Engineer: The target is a tetratricopeptide repeat protein from Methanoregula sp., and the site is a mostly helical surface near its N-terminus.

Target sequence: MTQIIKNGGIPLEAQYMYHHALYLSMLGRKEEALNDFQRAIVIAPRFCEALNAMGNCLDELERYDEAVRKFDKLIEIDPNHTEARIKRETILKKISFSGKAPADPVKRHRIS

Starting 64-residue minibinder: MSIREEVREYLKELLERAESGDPDEKAKVFDELAQLHNKHYEHFDEESKRLYLEIIRVFRKAVQ

Predicted structure:
Amino acid sequence: MTQIIKNGGIPLEAQYMYHHALYLSMLGRKEEALNDFQRAIVIAPRFCEALNAMGNCLDELERYDEAVRKFDKLIEIDPNHTEARIKRETILKKISFSGKAPADPVKRHRIS
Amino acid sequence: MSIREEVREYLKELLERAESGDPDEKAKVFDELAQLHNKHYEHFDEESKRLYLEIIRVFRKAVQ
Repeated sequence: MTQIIKNGGIPLEAQYMYHHALYLSMLGRKEEALNDFQRAIVIAPRFCEALNAMGNCLDELERYDEAVRKFDKLIEIDPNHTEARIKRETILKKISFSGKAPADPVKRHRIS
Repeated sequence: MSIREEVREYLKELLERAESGDPDEKAKVFDELAQLHNKHYEHFDEESKRLYLEIIRVFRKAVQ
């Protein structure tokens, strides 16, 4: 009974899905890995390791907005999670480079 | 022993412990498996990946 709590408080079922996702990711099957990470999070919504791994997987797939959302959730659960904060900031820089902000309507209006 | 060989041998030990059927030992195995992956995944050869899969299959049966 208490063994699940000692194992980070995560039920074995969620741990199984997390590890199966890691296995699929090692094989390069990233989309299938995402499905299993999501199942682990459904079972254990506060499973920080699964959120972190899912965020990394999304980043590798260049699904940056989704990756940021996973790291935001992780930081909400554990505000002191240094690695998640660093990863989030790194990904935000990638978004800034790949998708320029729309032209500033105020600047356009004041050009003269 | 190389790191790749050490990883493989440790995975074999984890598999045997996972098959023990003890819920306490299964929880310890999963924790150690996660640590092993996070530190040494680049050293997982094809046998290590196969062993990894077998370990999680044991746990799949246990949670059903």

How do they meet?

Analyst: All structures and binding outcomes here are computed, not measured. From binder helix 2, Phe30 lies against target Gln15, Tyr16 and His19, and its backbone hydrogen-bonds to His19. Binder Leu33 also meets His19, His37 touches target Leu22 and Met26, and loop residue Phe44 adjoins Met26.

From binder helix 3, Tyr52 hydrogen-bonds to target His19 and rests against Tyr23 and Met26. Along that helix, Leu53 meets target Tyr23, Ile56 meets Tyr16 and His19, Arg60 meets Tyr16, and Val63 reaches Leu12 and Glu13. This is our first reference, meaning the best design so far.

Engineer: Weaker or stronger: the binder with P23R+F30M+A34V?

Analyst: Much weaker, by prediction. The mutant has no reliable placement. Binder Pro23 has no stable contact beforehand and Ala34 only grazes the target, so replacing Phe30 is a suspect, though an unproven one.

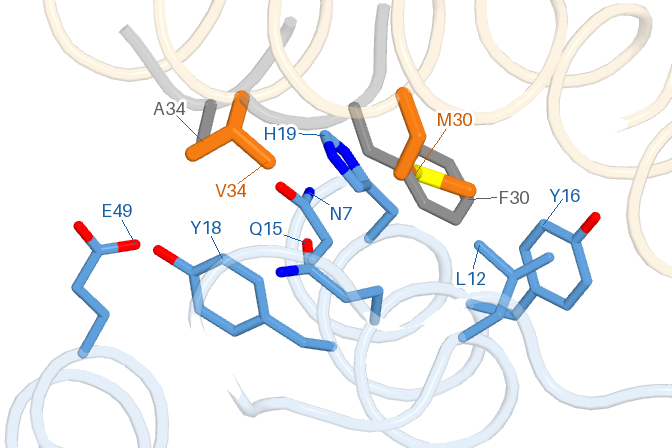
F30M and A34V near target Gln15, Tyr16, Tyr18 and His19, with old side chains gray, new ones orange and target residues blue. Dashes in these pictures mark polar contacts in a single prediction; the discussion ignores those that don't recur across predictions.

Engineer: How would D24E+A27S+R60P change engagement with the target?

Analyst: It weakens predicted engagement, leaving the pose uncertain. Of the replaced residues, only Arg60 has a steady contact, with target Tyr16. Proline lacks a backbone NH and may distort helix 3.

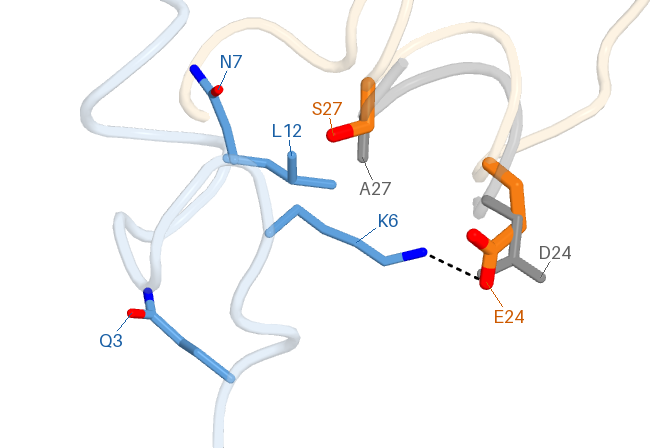
A27S and D24E beside target Gln3, Lys6, Asn7 and Leu12.

Engineer: How does F30L+H43Y compare with the reference?

Analyst: It is predicted to outperform the reference, and replaces it. Binder Leu30 gives up target Tyr16 but keeps Gln15 and His19, including the backbone hydrogen bond. Position 43 has no lasting contact either way. The contacts don't explain the gain.

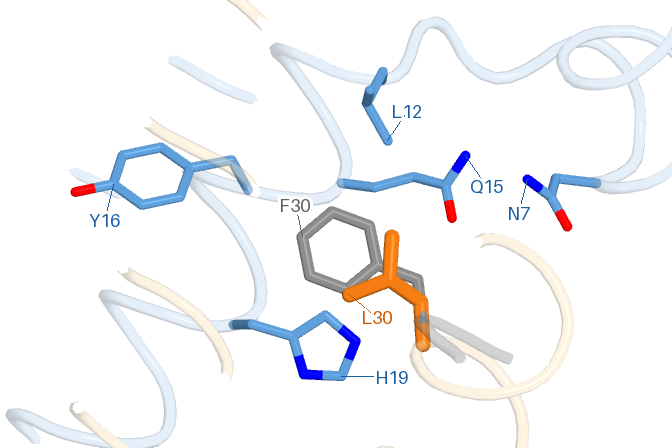
F30L beside target Gln15, Tyr16 and His19.

Engineer: Is binding worse or better with A27S+A34G?

Analyst: Better in the model, so both substitutions stay. Binder Ser27 brushes target Ile5 as well as Asn7, while Gly34 still grazes His19 but no longer Tyr18. Elsewhere, binder Lys49 now touches target Met26 and hydrogen-bonds to its backbone. Less bulk at 34 may let the helices settle closer.

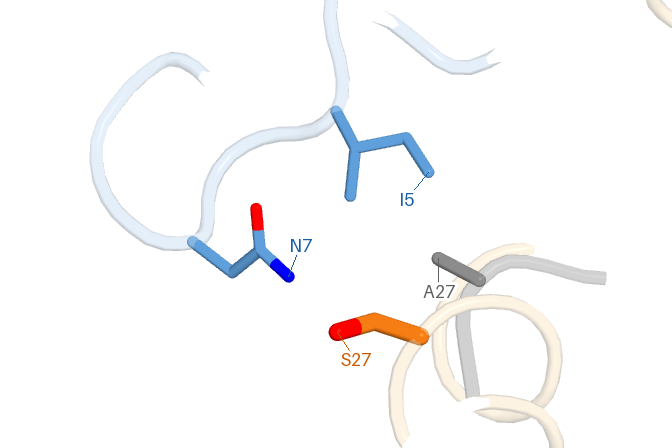
A27S beside target Ile5 and Asn7.

Engineer: What is the binding consequence of L33K+Y52F+I56Y?

Analyst: Decline, as predicted by the model. Binder positions 33 and 52 both lose target His19; phenylalanine lacks the hydroxyl for Tyr52's hydrogen bond. The larger Tyr56 adds target Tyr23, and the pose shifts. New hydrogen bonds, from binder Asp31 to target His19 and binder Asn38 to the target Glu49 backbone, apparently don't compensate, with binder Leu30, His37 and Lys49 also losing contacts.

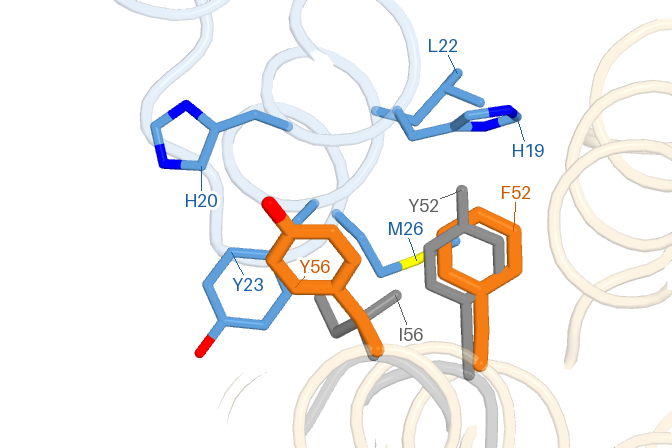
I56Y and Y52F near target His19, His20, Tyr23 and Met26, with the old binder laid onto the new pose.

Engineer: Where does K49I+I56V+R60P belong: stronger binder, weaker binder or no change?

Analyst: A far weaker binder, the prediction says, with no dependable pose. In the reference, these positions touch target Met26, His19 with His20, and Tyr16, respectively. Proline within a helix is again a plausible cause, but it isn't isolated.

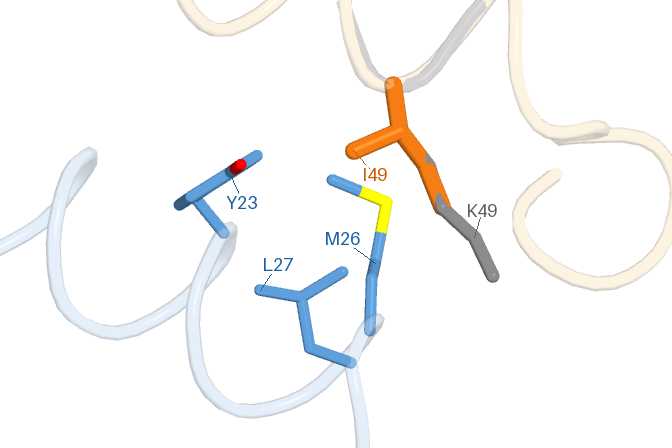
K49I near target Tyr23, Met26 and Leu27, with the mutant laid onto the earlier pose.

Engineer: Is the binder weaker or stronger with I56W+R60Y?

Analyst: It is predicted to be much weaker, and its position is unresolved. Large rings may not fit where binder Ile56 meets target His19 and His20 and the flexible Arg60 lies against target Tyr16.

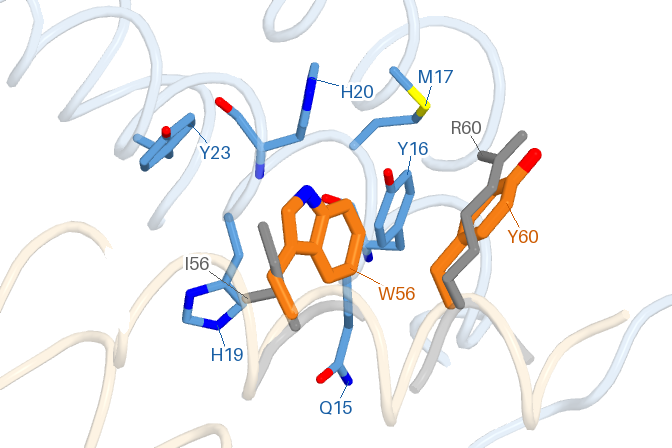
I56W and R60Y near target Tyr16, His19 and His20, with the mutant laid onto the earlier pose.

Engineer: What would G34R+Y52Q+I56V do to engagement?

Analyst: It greatly weakens modelled engagement, and no trustworthy pose emerges. Glutamine removes the binder ring that spans target His19, Tyr23 and Met26, while arginine adds bulk where Gly34 skims His19. Either could be responsible.

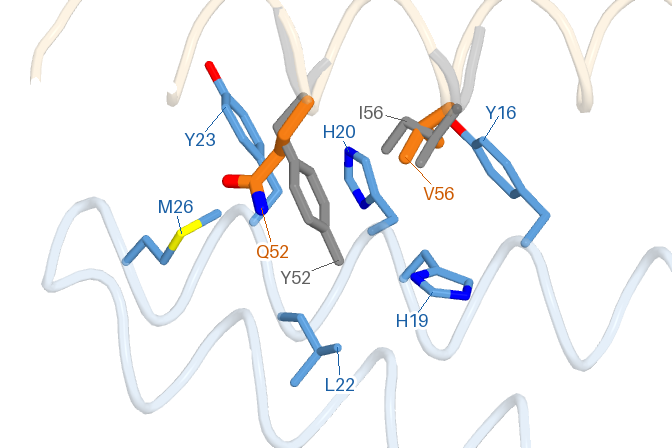
Y52Q and I56V near target His19, His20, Tyr23 and Met26, with the mutant laid onto the earlier pose.

Engineer: Evaluate P23A+L30F+V63M against the reference.

Analyst: It is expected to roughly match the reference, which stays. Binder Phe30 regains target Tyr16, position 63 trades target Leu12 for Glu13 and Tyr16, and binder position 23 remains outside the interface. Position 30 seems to accept either sizeable hydrophobic residue.

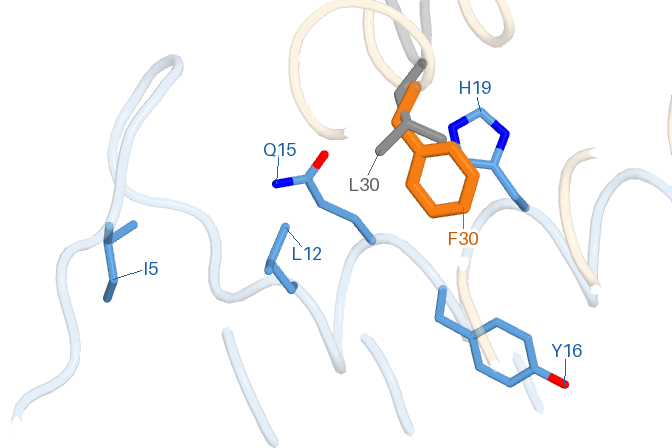
L30F beside target Gln15, Tyr16 and His19.

Engineer: Worse or better with L30A+F59L?

Analyst: Predicted binding is far worse, with no clear docking position. Alanine probably cannot fill Leu30's place against target Gln15 and His19. Binder Phe59 only brushes target Leu12, but shrinking it might disturb the binder's own core.

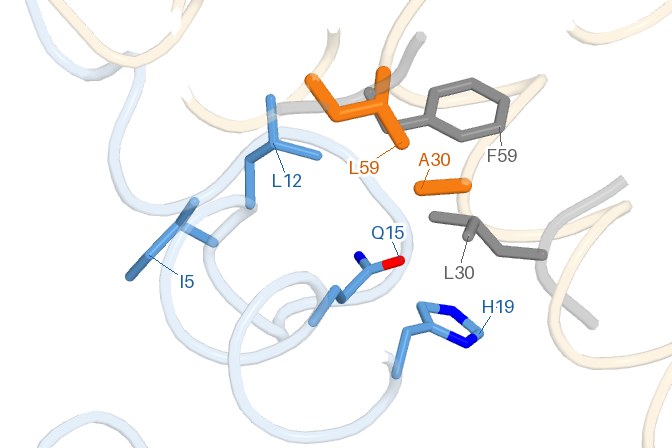
L30A and F59L near target Ile5, Leu12, Gln15 and His19.

Engineer: Sum up the binding consequence of Q35E+I56V+R60P.

Analyst: A steep predicted decline. Binder Gln35 has no regular contact to lose, whereas Ile56 and Arg60 cover target His19, His20 and Tyr16. Like the earlier Pro60 mutants, this one cannot be placed reliably, which fits a disrupted helix.

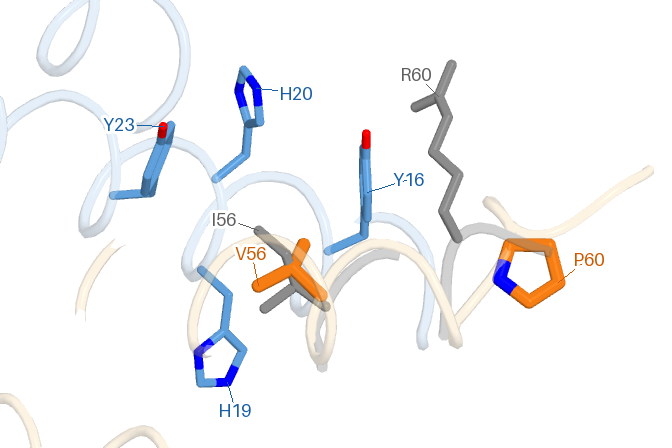
I56V and R60P near target Tyr16, His19, His20 and Tyr23.

Engineer: Sort L30F+Y41K+V63K: stronger, weaker or no change?

Analyst: Much weaker, as modelled. The pose shifts, taking binder position 30 from target Gln15 and His19 to Tyr23, Met26 and Leu27. Binder position 63 loses target Leu12, and Ile56 loses His20. Since Phe30 is tolerated elsewhere, the lysines are likelier causes: one replaces a nonpolar contact, and the other, off the interface at 41, might affect the fold.

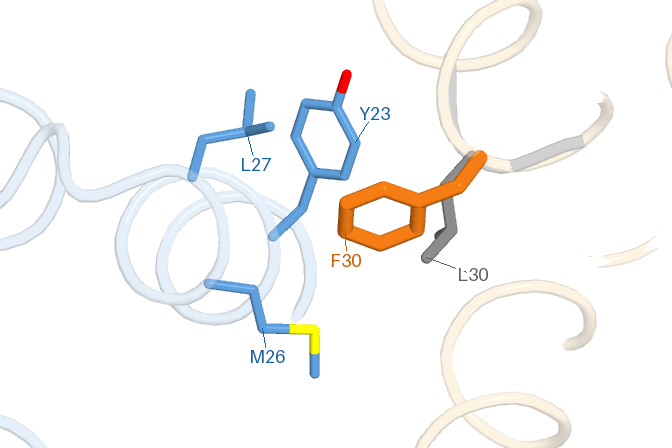
L30F near target Tyr23, Met26 and Leu27, with the old binder laid onto the new pose.

Engineer: Weaker or stronger with Y41M+Y52A?

Analyst: Far weaker in the prediction, without a settled pose. Alanine can supply neither binder Tyr52's hydrogen bond to target His19 nor its cover of Tyr23 and Met26. That seems the simplest explanation, though replacing binder Tyr41 could contribute indirectly.

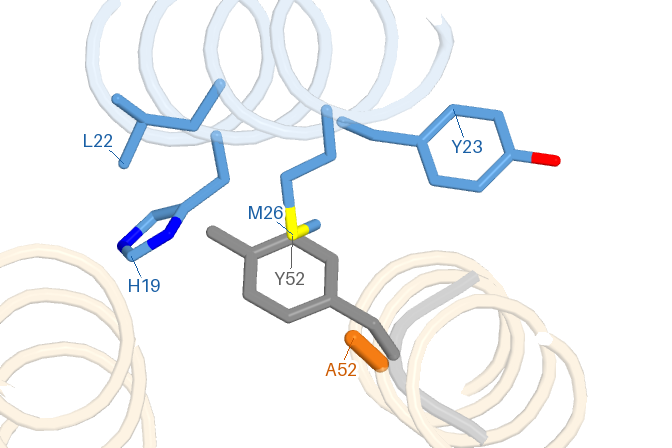
Y52A near target His19, Leu22, Tyr23 and Met26, with the mutant laid onto the earlier pose.

Engineer: How would L33I+A62S alter engagement?

Analyst: It sharply weakens computed engagement. Binder Ile33 touches target His19 as leucine does, and position 62 loses only a glancing contact with target Leu12. The contacts don't account for so large a drop.

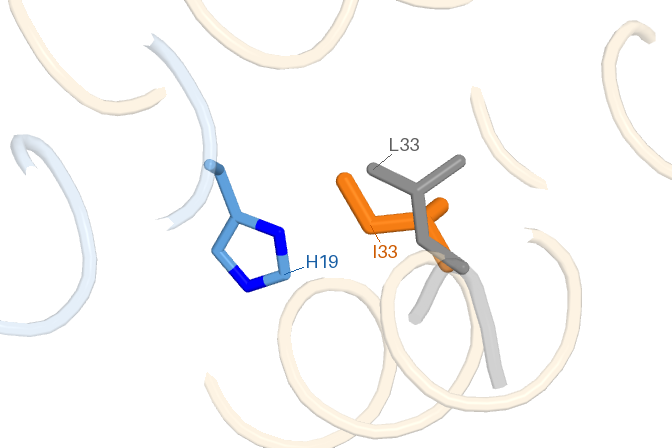
L33I beside target His19.

Engineer: How does D24E+L53G+I56V fare against the reference?

Analyst: It is predicted to do better and becomes the reference. Binder Val56 keeps target His19 and His20 and adds Tyr16, which binder Val63 now also reaches. Gly53 retains little of leucine's contact with target Tyr23, and binder position 24 remains unengaged. Smaller side chains may seat helix 3 better, and the earlier Val56 mutants probably suffer from their other substitutions.

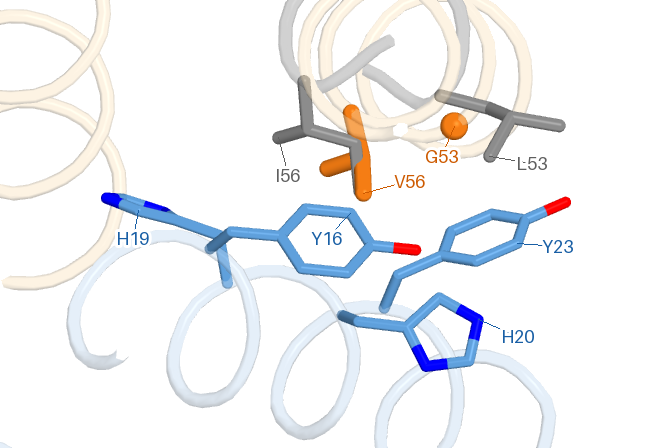
I56V and L53G near target Tyr16, His19, His20 and Tyr23.

Engineer: Is binding worse or better with E6Q+K49I+F59Y?

Analyst: Better, by prediction, and all three carry forward. Binder Ile49 gives up lysine's hydrogen bond to the target Met26 backbone but nestles against Tyr23, Met26 and Leu27, a patch that plausibly suits a hydrophobic residue. Binder Tyr59 skims target Leu12 as well as Tyr16, and Gln6 makes no stable contact. No substitution can be credited alone.

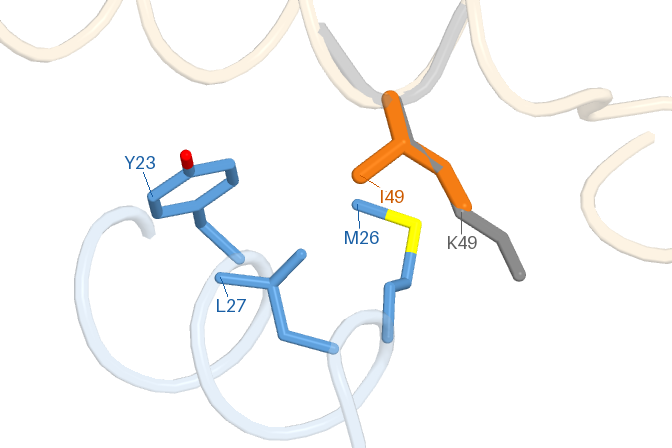
K49I beside target Tyr23, Met26 and Leu27.

Engineer: Briefly, what is the binding consequence of L33Y+V63S?

Analyst: A large predicted decline. The binder docks differently, with position 33 moving from target His19 to Tyr23. Ser63 keeps none of valine's contacts with target Leu12, Glu13 and Tyr16. Crowding at 33, lost nonpolar surface at 63, or both may be responsible.

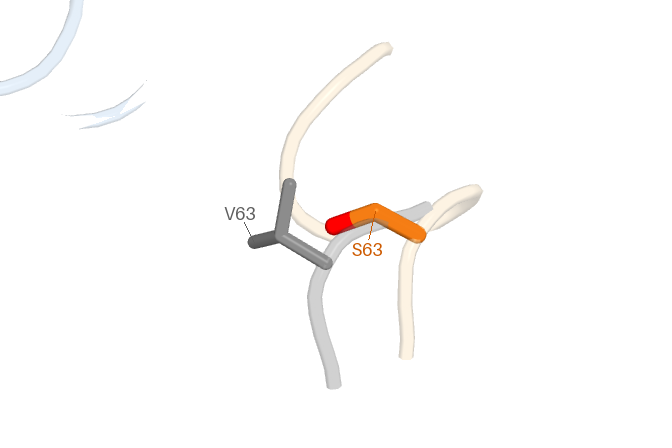
V63S, with the old binder laid onto the new pose and no target residue drawn.

Engineer: Which design is best overall?

Analyst: The one carrying E6Q+D24E+A27S+F30L+A34G+H43Y+K49I+L53G+I56V+F59Y, which is predicted to bind far better than the start. Its interface is confidently modelled, and includes binder Asp31 forming a salt bridge with target Lys6 and a hydrogen bond to Asn7.

Final sequence: MSIREQVREYLKELLERAESGDPEEKSKVLDELGQLHNKHYEYFDEESIRLYGEIVRVYRKAVQ

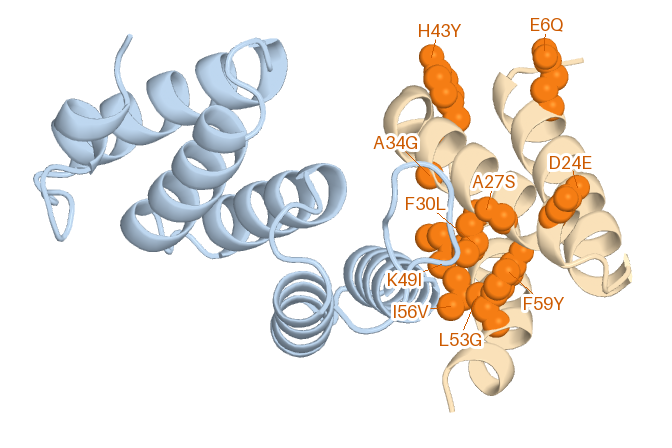
The whole final complex, with the target pale blue, the binder pale orange and side chains that differ from the start as orange spheres.

Engineer: What does this target want from a binder?

Analyst: The predictions favor surrounding target His19 with binder leucine or phenylalanine at 30, leucine at 33, a hydrogen-bonding tyrosine at 52 and compact valine or isoleucine at 56. On one side, binder His37, Phe44 and hydrophobic Ile49 cover the patch around target Met26. On the other, binder Arg60 and nonpolar Val63 meet target Tyr16, while acidic Asp31 pairs with target Lys6. Glycine is accommodated at binder positions 34 and 53.

They disfavor mutants with proline at 60, large rings at 56, alanine at 30, lysine or serine at 63, or replacements for Leu33 or Tyr52. These substitutions all come in combinations, so each preference remains an inference.